# Substitutions in an antibody Fv modelled against a Streptomyces acyl-CoA thioester hydrolase

Target, an acyl-CoA thioester hydrolase from Streptomyces: MHYDDLDAMGMLHNARYPVLVERAISDFWSRYGVTMRDGRPSHPDGAIAVREMSVSYLSPVRESGAVEIRIWVERLGNTSATYRFAVVSLDGHTVHAEGHRVVIKIDLADGRPSPWSPQYTAVVEKELTGRSSAPPDEA

Starting antibody Fv: VH: EVTLKESGPALVKPTQTLTLTCTFSGFSLDTFGFAVGWIRQPPGKALEWLANIDDDDEKYYNPSLKNRLTISKDTSKNQVVLTMTNMDPVDTATYYCARADAFGTNVWGQGTMVTVSS VL: DIQMTQSPSSLSASVGDRVTITCLASEDIGLRLAWYQQKPGKAPKLLIYAADLLQSGVPSRFSGSGSGTDYTLTISSLQPEDFATYYCQQLDEYPWTFGGGTKVEIK

Backbone model:
Amino acid sequence: MHYDDLDAMGMLHNARYPVLVERAISDFWSRYGVTMRDGRPSHPDGAIAVREMSVSYLSPVRESGAVEIRIWVERLGNTSATYRFAVVSLDGHTVHAEGHRVVIKIDLADGRPSPWSPQYTAVVEKELTGRSSAPPDEA
Amino acid sequence: EVTLKESGPALVKPTQTLTLTCTFSGFSLDTFGFAVGWIRQPPGKALEWLANIDDDDEKYYNPSLKNRLTISKDTSKNQVVLTMTNMDPVDTATYYCARADAFGTNVWGQGTMVTVSS
Amino acid sequence: DIQMTQSPSSLSASVGDRVTITCLASEDIGLRLAWYQQKPGKAPKLLIYAADLLQSGVPSRFSGSGSGTDYTLTISSLQPEDFATYYCQQLDEYPWTFGGGTKVEIK
């Protein structure tokens, strides 16, 4: 966890949880080469708009230390994906936050919803089903 | 259906410039997230990537050949052109046009054999 | 530049054998690796993308594994039509590089 993410009480700011989750999802897809390059996505499946984000703050993160960001896809629609997440202690005994993030794939030419590629679907079905963990993120 | 077809000379003399054209069917060269380029294979040898041009007109070259290669696209003709200067007999190979994205090179032309000899 | 070291350079096996081909990347390329099959006189054909995902139409006897620097293509039960040369390719950074190839010969 980065030092400037803590509030005056030495606790992680509630507004930082969405950023940590977004970074974890981005880090996951970067392993497949789906990234931002020169201010734009490297692949059509990276062209997304966030429709909804919810976070439940269950236990504060107080000290500089690593947390694990677990992500999975609860529902994959034709043009949408509902990501679930949990921010947990490294020993797995404390859930600091949990929630969901709904994204819509957008056709960059006209701004309308666009179907996920077969490759995106295959990655989700293989790696992001259930409560499987994403690569750890340092807190 | 997406297809690619290479065209150009089958025989080139040493020191001459090779110009190869790849003509596409079934997609636009401006399609976001795809790159089109060239890969060669000398007889009995491994594949060697040469150059790519992406949908945003960014060009990438194999640095071992960078001073000899030029890639360009003409979206009105659905064509990508490779120019390779100062040809040598070691450049004898099958040249493939190919389309790729972040996941791999998923469409290949049939390839065109180019022989460099006097 | 990322070097791809592919081994073995050739192998002979019988129909029904399990065949394993490896690629080693000179640096971490994550899951940005593809496998291709090339039959004599033909263009390469994409078999595996993202290190371990089968391209549409590829038989399930083909599988890929690995991440980071070590990657493996496996044919679980070799068939006569699998006689071909196989290549890996890294797509992590330009220049994109291929392994040296593995020629699989059926006994």

Residues are numbered sequentially along each chain, not by an antibody convention. Every structure and outcome below is computed rather than measured.

The site spans two helical stretches of the target, S30 to Y32 and P118 to E127, along with G33, V34, L108 and the mostly loop segment R40 to P44. In the starting design, heavy CDR-H1 and CDR-H2 meet that segment, with heavy D55 and D56 forming salt bridges to target R40. CDR-H3 lies against target G33 and H43 and reaches Q119. Light CDR-L1 covers the first helical stretch, and CDR-L2 extends onto the second. Each trial modifies the best design so far, called the reference, and is compared with it.

## 1. Heavy F32L and light G30E

With heavy F32L and light G30E, the binder is predicted to grip the target less well. In the reference, heavy F32 rests against target R40, P41, H43, P44 and L108, while light G30 only grazes target R31. The variant cannot be placed reliably, so its contacts are unknown. Leucine may cover the broad patch less fully than a ring, or glutamate may fit poorly in place of glycine, but the effects cannot be separated. Neither substitution is kept.

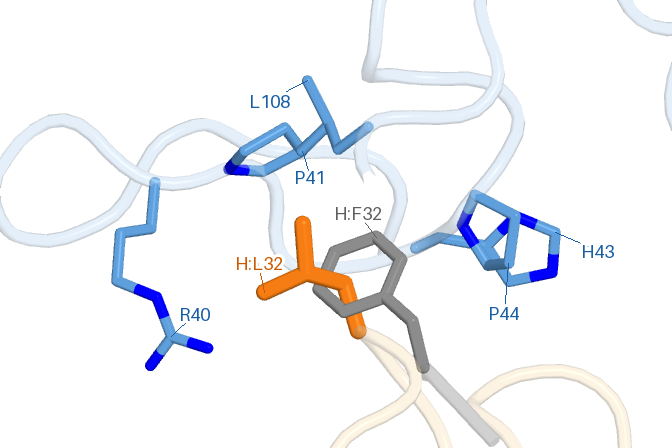
Heavy F32L, with the old side chain in gray, the new one in orange, and target R40, P41, H43, P44 and L108 in blue. Dashes in these pictures mark polar contacts in a single prediction; the description keeps to bonds found in a majority of the models.

## 2. Light L31D and light R32L

With light L31D and R32L, the binder likely ranks below the reference. Both original CDR-L1 residues lie against target R31 and Y32. Light L31 also shares a backbone hydrogen bond with target R31, and light R32 bonds to the backbone of target S30 and R31. The variant's pose is uncertain. Aspartate offers less nonpolar surface and leucine cannot donate side-chain hydrogen bonds, so either could contribute. Both are dropped.

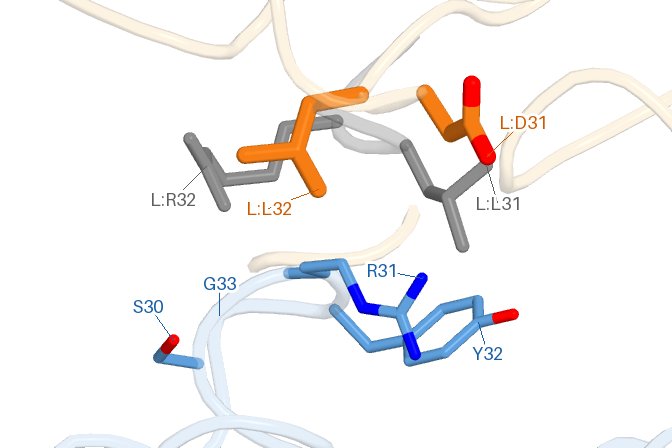
Light L31D and R32L beside target S30, R31, Y32 and G33.

## 3. Heavy G33Y

Heavy G33Y is predicted to destabilize binding. This CDR-H1 glycine makes only glancing contact with target S42 and P44, and no dependable pose emerges for the tyrosine variant. A large ring may crowd the interface or disturb a loop shape that glycine permits. Glycine stays.

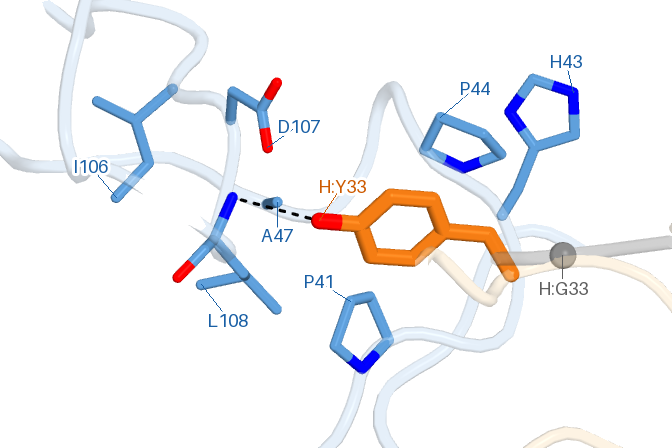
Heavy G33Y with nearby target residues, including P41, H43, P44 and L108.

## 4. Light D52T

For light D52T, the predicted outcome is a loss of affinity. Light D52, in CDR-L2, lies against target K126 and close to the like charge of target E127. Threonine might relieve that repulsion, but it also gives up a negative charge beside the lysine, which may matter more. The variant's placement is too uncertain to confirm this, and aspartate is retained.

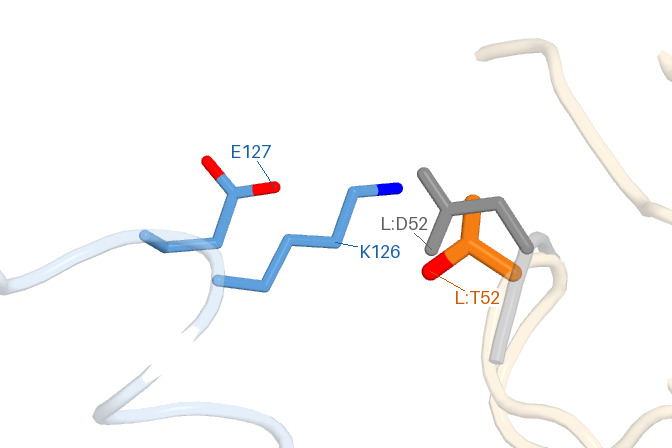
Light D52T laid onto the reference pose, near target K126 and E127.

## 5. Heavy F32Y

With heavy F32Y, the binder is expected to grip the target about as well as before. The CDR-H1 tyrosine preserves the ring's contacts with target R40, P41, H43, P44 and L108, and adds a hydrogen bond to the P41 backbone. That bond may only repay the cost of taking the hydroxyl out of water. The starting design remains the reference.

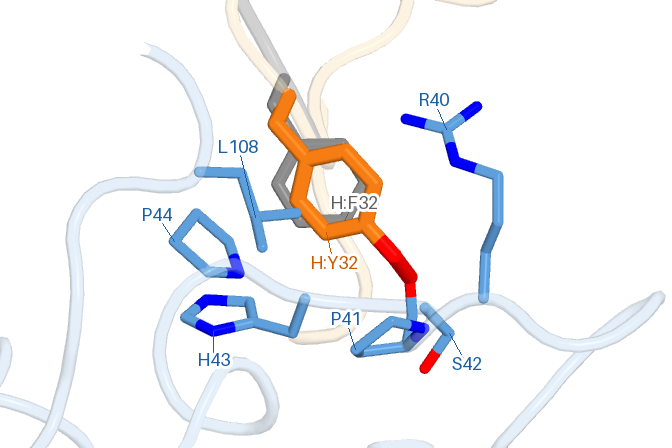
Heavy F32Y against target R40 to P44 and L108.

## 6. Heavy A102V

With heavy A102V, the binder likely ranks far above the reference. Alanine at this CDR-H3 position contacts target G33, whereas valine reaches both G33 and H43. Because glycine leaves the target backbone exposed, a compact branched side chain plausibly fills the space between it and the histidine. This variant becomes the reference.

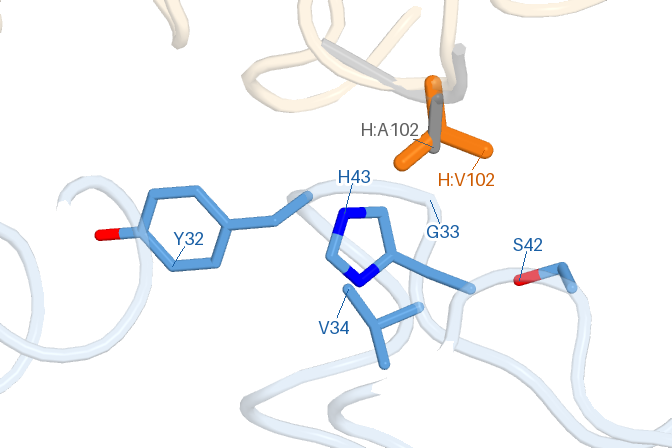
Heavy A102V among target Y32, G33, V34, S42 and H43.

## 7. Heavy D56E and heavy V102Y

Together, heavy D56E and V102Y are predicted to be strongly destabilizing for binding. In the current reference, heavy D56 in CDR-H2 only brushes target R40, while heavy V102 sits against target G33 and H43. The new contacts cannot be assigned with confidence. Tyrosine may be too bulky for the space valine fills, although the longer acidic side chain could also contribute. Neither is carried forward.

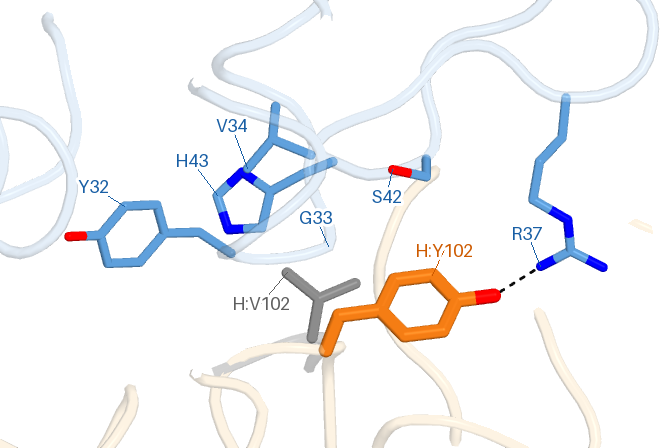
Heavy V102Y with surrounding target residues, including G33, R37, S42 and H43.

## 8. Light R32N

Light R32N gives a large predicted loss of affinity. The arginine lies along target R31, Y32 and G33 and donates hydrogen bonds to the backbone of S30 and R31. The variant has no reliable pose, but asparagine, although polar, is probably too short to reproduce this combination of bonding and packing. Arginine stays.

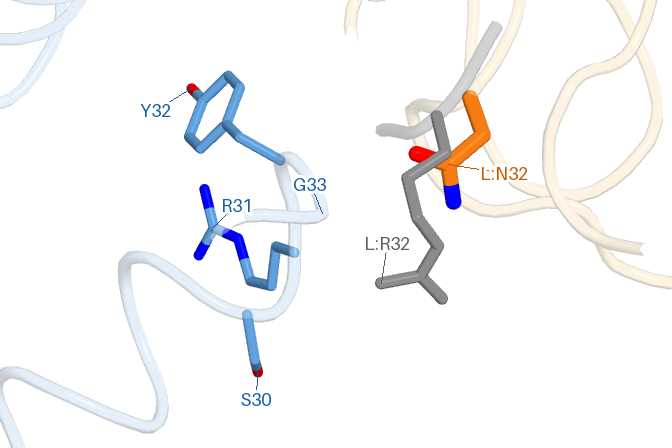
Light R32N next to target S30, R31, Y32 and G33.

## 9. Light L53I

With light L53I, the modelled grip on the target is about the same. Leucine at this CDR-L2 position touches target A122, V123 and K126. Isoleucine holds on to A122 and V123 but loses K126, suggesting that covering the nonpolar part of this helix is what counts. The reference is unchanged.

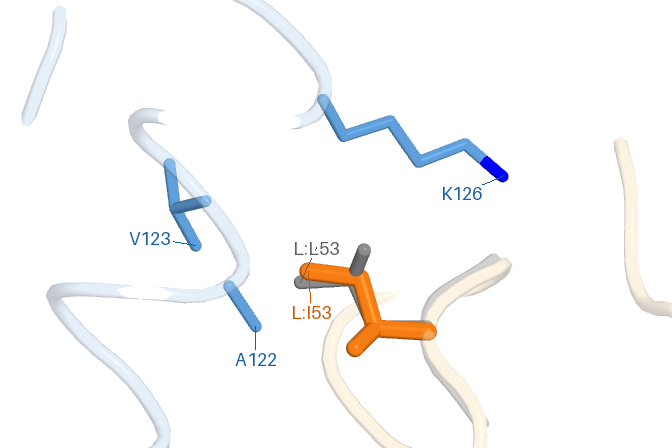
Light L53I facing target A122, V123 and K126.

## 10. Light L31H

With light L31H, the binder likely ranks above the reference. Histidine retains the backbone hydrogen bond with target R31 and the contact with target Y32, but gives up leucine's packing against R31. Light D28 now forms a salt bridge with that arginine. Meanwhile, heavy F103 loses contact with target Y32, and light R32 loses its bond to the target R31 backbone. Histidine may leave target R31 freer to pair with the aspartate, outweighing those losses. The substitution joins heavy A102V in the reference.

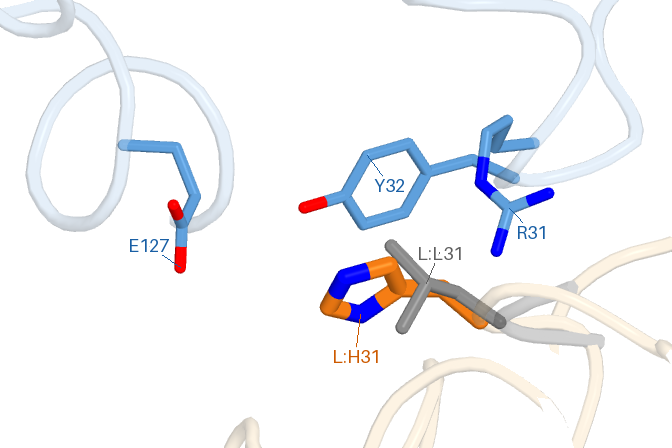
Light L31H with target R31, Y32 and E127.

## 11. Heavy V102P

Heavy V102P is computed to destabilize binding severely. Valine in this reference contacts target G33, S42 and H43, and proline keeps G33 and H43. Losing S42 hardly explains so large an effect. Proline restricts the backbone and lacks an amide hydrogen, so it may strain CDR-H3. Valine is retained.

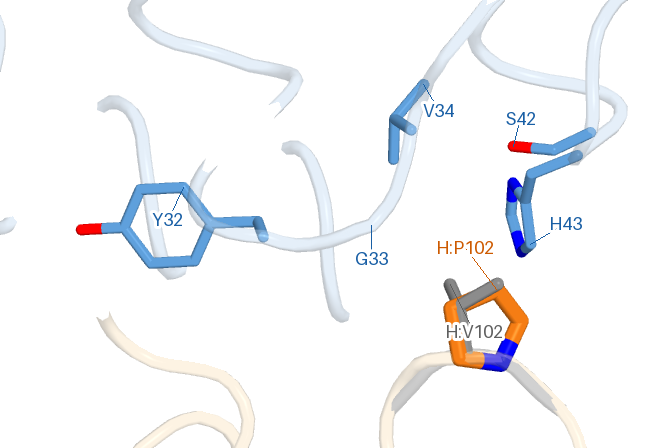
Heavy V102P near target Y32, G33, V34, S42 and H43.

## 12. Heavy V102A

For heavy V102A, the prediction is a loss of affinity. Returning to alanine preserves contact with target G33 but forfeits S42 and H43. Light R32 regains its bond to the target R31 backbone, apparently without making up the difference. In agreement with trial 6, valine's extra methyl groups seem to supply useful packing, and valine stays.

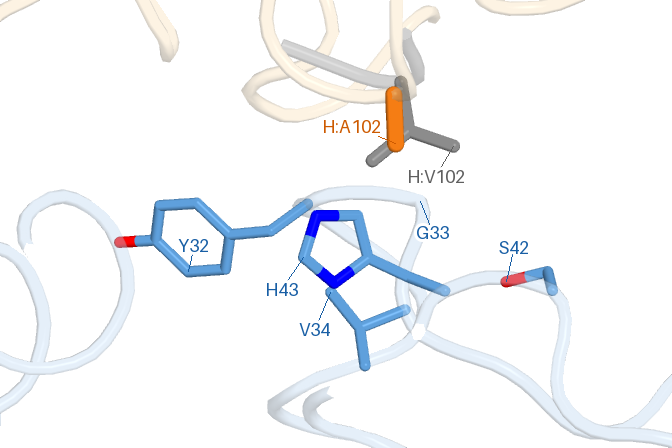
Heavy V102A beside target Y32, G33, V34, S42 and H43.

## 13. Light L53K

With light L53K, the binder is predicted to grip the target far less well. Leucine covers target A122, V123 and K126, while the lysine variant has no well-defined placement. A positive charge would probably be unwelcome against nonpolar side chains and beside another lysine, a problem that isoleucine avoids. The substitution is discarded.

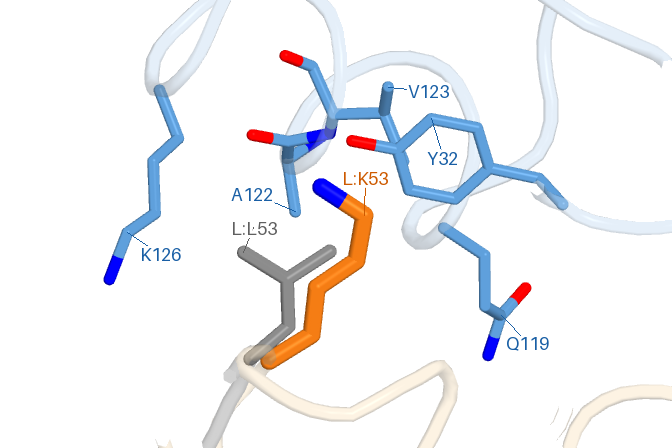
Light L53K laid onto the reference pose, with target Y32, Q119, A122, V123 and K126.

## 14. Light R32L and light Y49L

With light R32L and Y49L, the binder likely ranks far below the reference. Light L32 still touches target Y32 and G33, but lacks the arginine's hydrogen bond to target S30 and its packing against R31. At framework position 49, leucine contacts target Q119 as tyrosine does. Light L53 also loses contact with target K126. A cost from removing arginine would agree with trial 8, but the missing aromatic ring may matter too. Both substitutions are dropped.

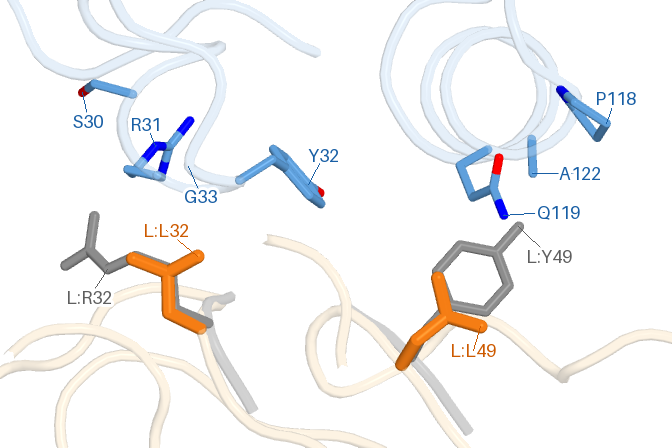
Light R32L and Y49L with target S30 to G33, P118, Q119 and A122.

## 15. Light A50K

Light A50K is predicted to be highly destabilizing for binding. The CDR-L2 alanine sits directly against target Y32. No trustworthy pose is available for the variant, but a long, charged side chain probably cannot fit where a methyl group meets the ring. Alanine remains.

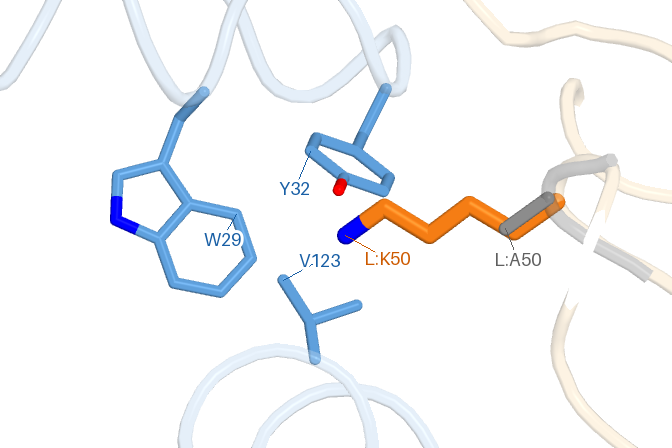
Light A50K laid onto the reference pose, near target W29, Y32 and V123.

## 16. Heavy T105I and light L53I

For heavy T105I with light L53I, the predicted outcome is a gain of affinity. Heavy position 105, in CDR-H3, makes no persistent target contact as either residue. Light I53 again keeps target A122 and V123 and loses K126, so the contacts do not explain the gain. Light L53I alone is neutral in trial 9, which hints at an indirect role for heavy I105, but that comparison uses an earlier reference. Both substitutions are carried forward.

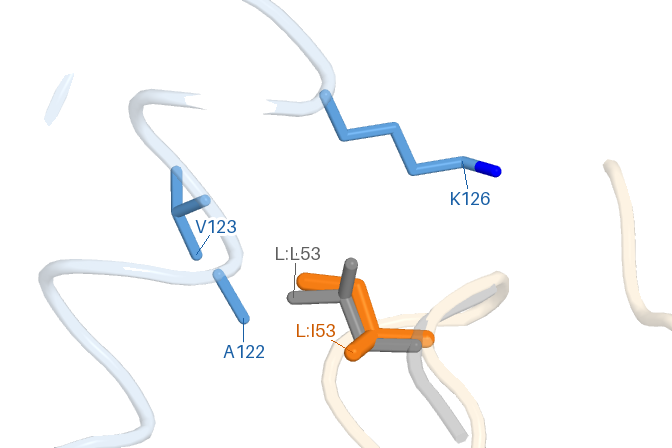
Light L53I alongside target A122, V123 and K126.

## 17. Heavy D101F

With heavy D101F, the expected grip on the target is much weaker. In the reference this CDR-H3 aspartate only skims target H43, and the variant's pose is unresolved, so direct contacts explain little. Aspartate may support the loop's shape, or phenylalanine may crowd its neighbors. The reference stands.

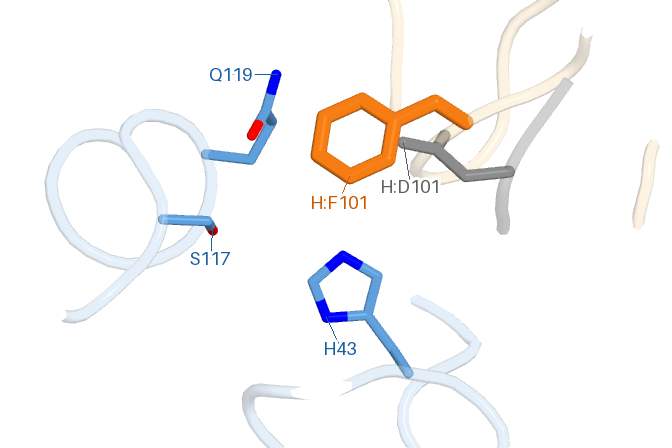
Heavy D101F laid onto the reference pose, with target H43, S117 and Q119.

## The best design and what the target favors

The best design comes from trial 16 and carries heavy A102V and T105I with light L31H and L53I. It ranks far above the start in predicted binding, and its interface is modelled with confidence.

Its sequence: VH: EVTLKESGPALVKPTQTLTLTCTFSGFSLDTFGFAVGWIRQPPGKALEWLANIDDDDEKYYNPSLKNRLTISKDTSKNQVVLTMTNMDPVDTATYYCARADVFGINVWGQGTMVTVSS VL: DIQMTQSPSSLSASVGDRVTITCLASEDIGHRLAWYQQKPGKAPKLLIYAADILQSGVPSRFSGSGSGTDYTLTISSLQPEDFATYYCQQLDEYPWTFGGGTKVEIK

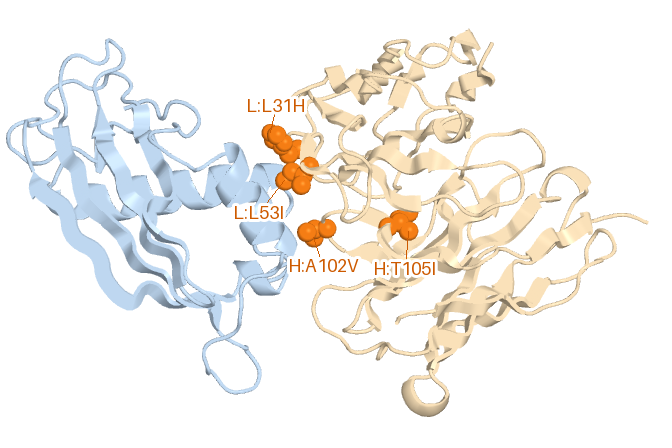
The whole final complex, with the target in pale blue, the binder in pale orange and the side chains that differ from the start as orange spheres.

On the heavy chain, the predictions favor a compact, branched valine at position 102, against target G33, S42 and H43. An aromatic ring at heavy 32, either phenylalanine or tyrosine, suits the patch around target P41 and P44. Heavy D55 and D56 pair with target R40, and heavy F103 meets target H43 and Q119, although none is varied alone. Heavy I105 is supported only in combination with light I53.

On the light chain, they favor arginine at 32 to reach the target backbone, and histidine at 31, which comes with a salt bridge from light D28 to target R31. CDR-L2 fares best with a small alanine at 50 against target Y32, aspartate at 52 beside target K126, and leucine or isoleucine at 53 over target A122 and V123.

The predictions argue against lysine at light 50 or 53, a shorter side chain at light 32, and proline or alanine at heavy 102. They also disfavor aromatic replacements for heavy G33 and D101, where sparse contact with the target need not mean room for a ring.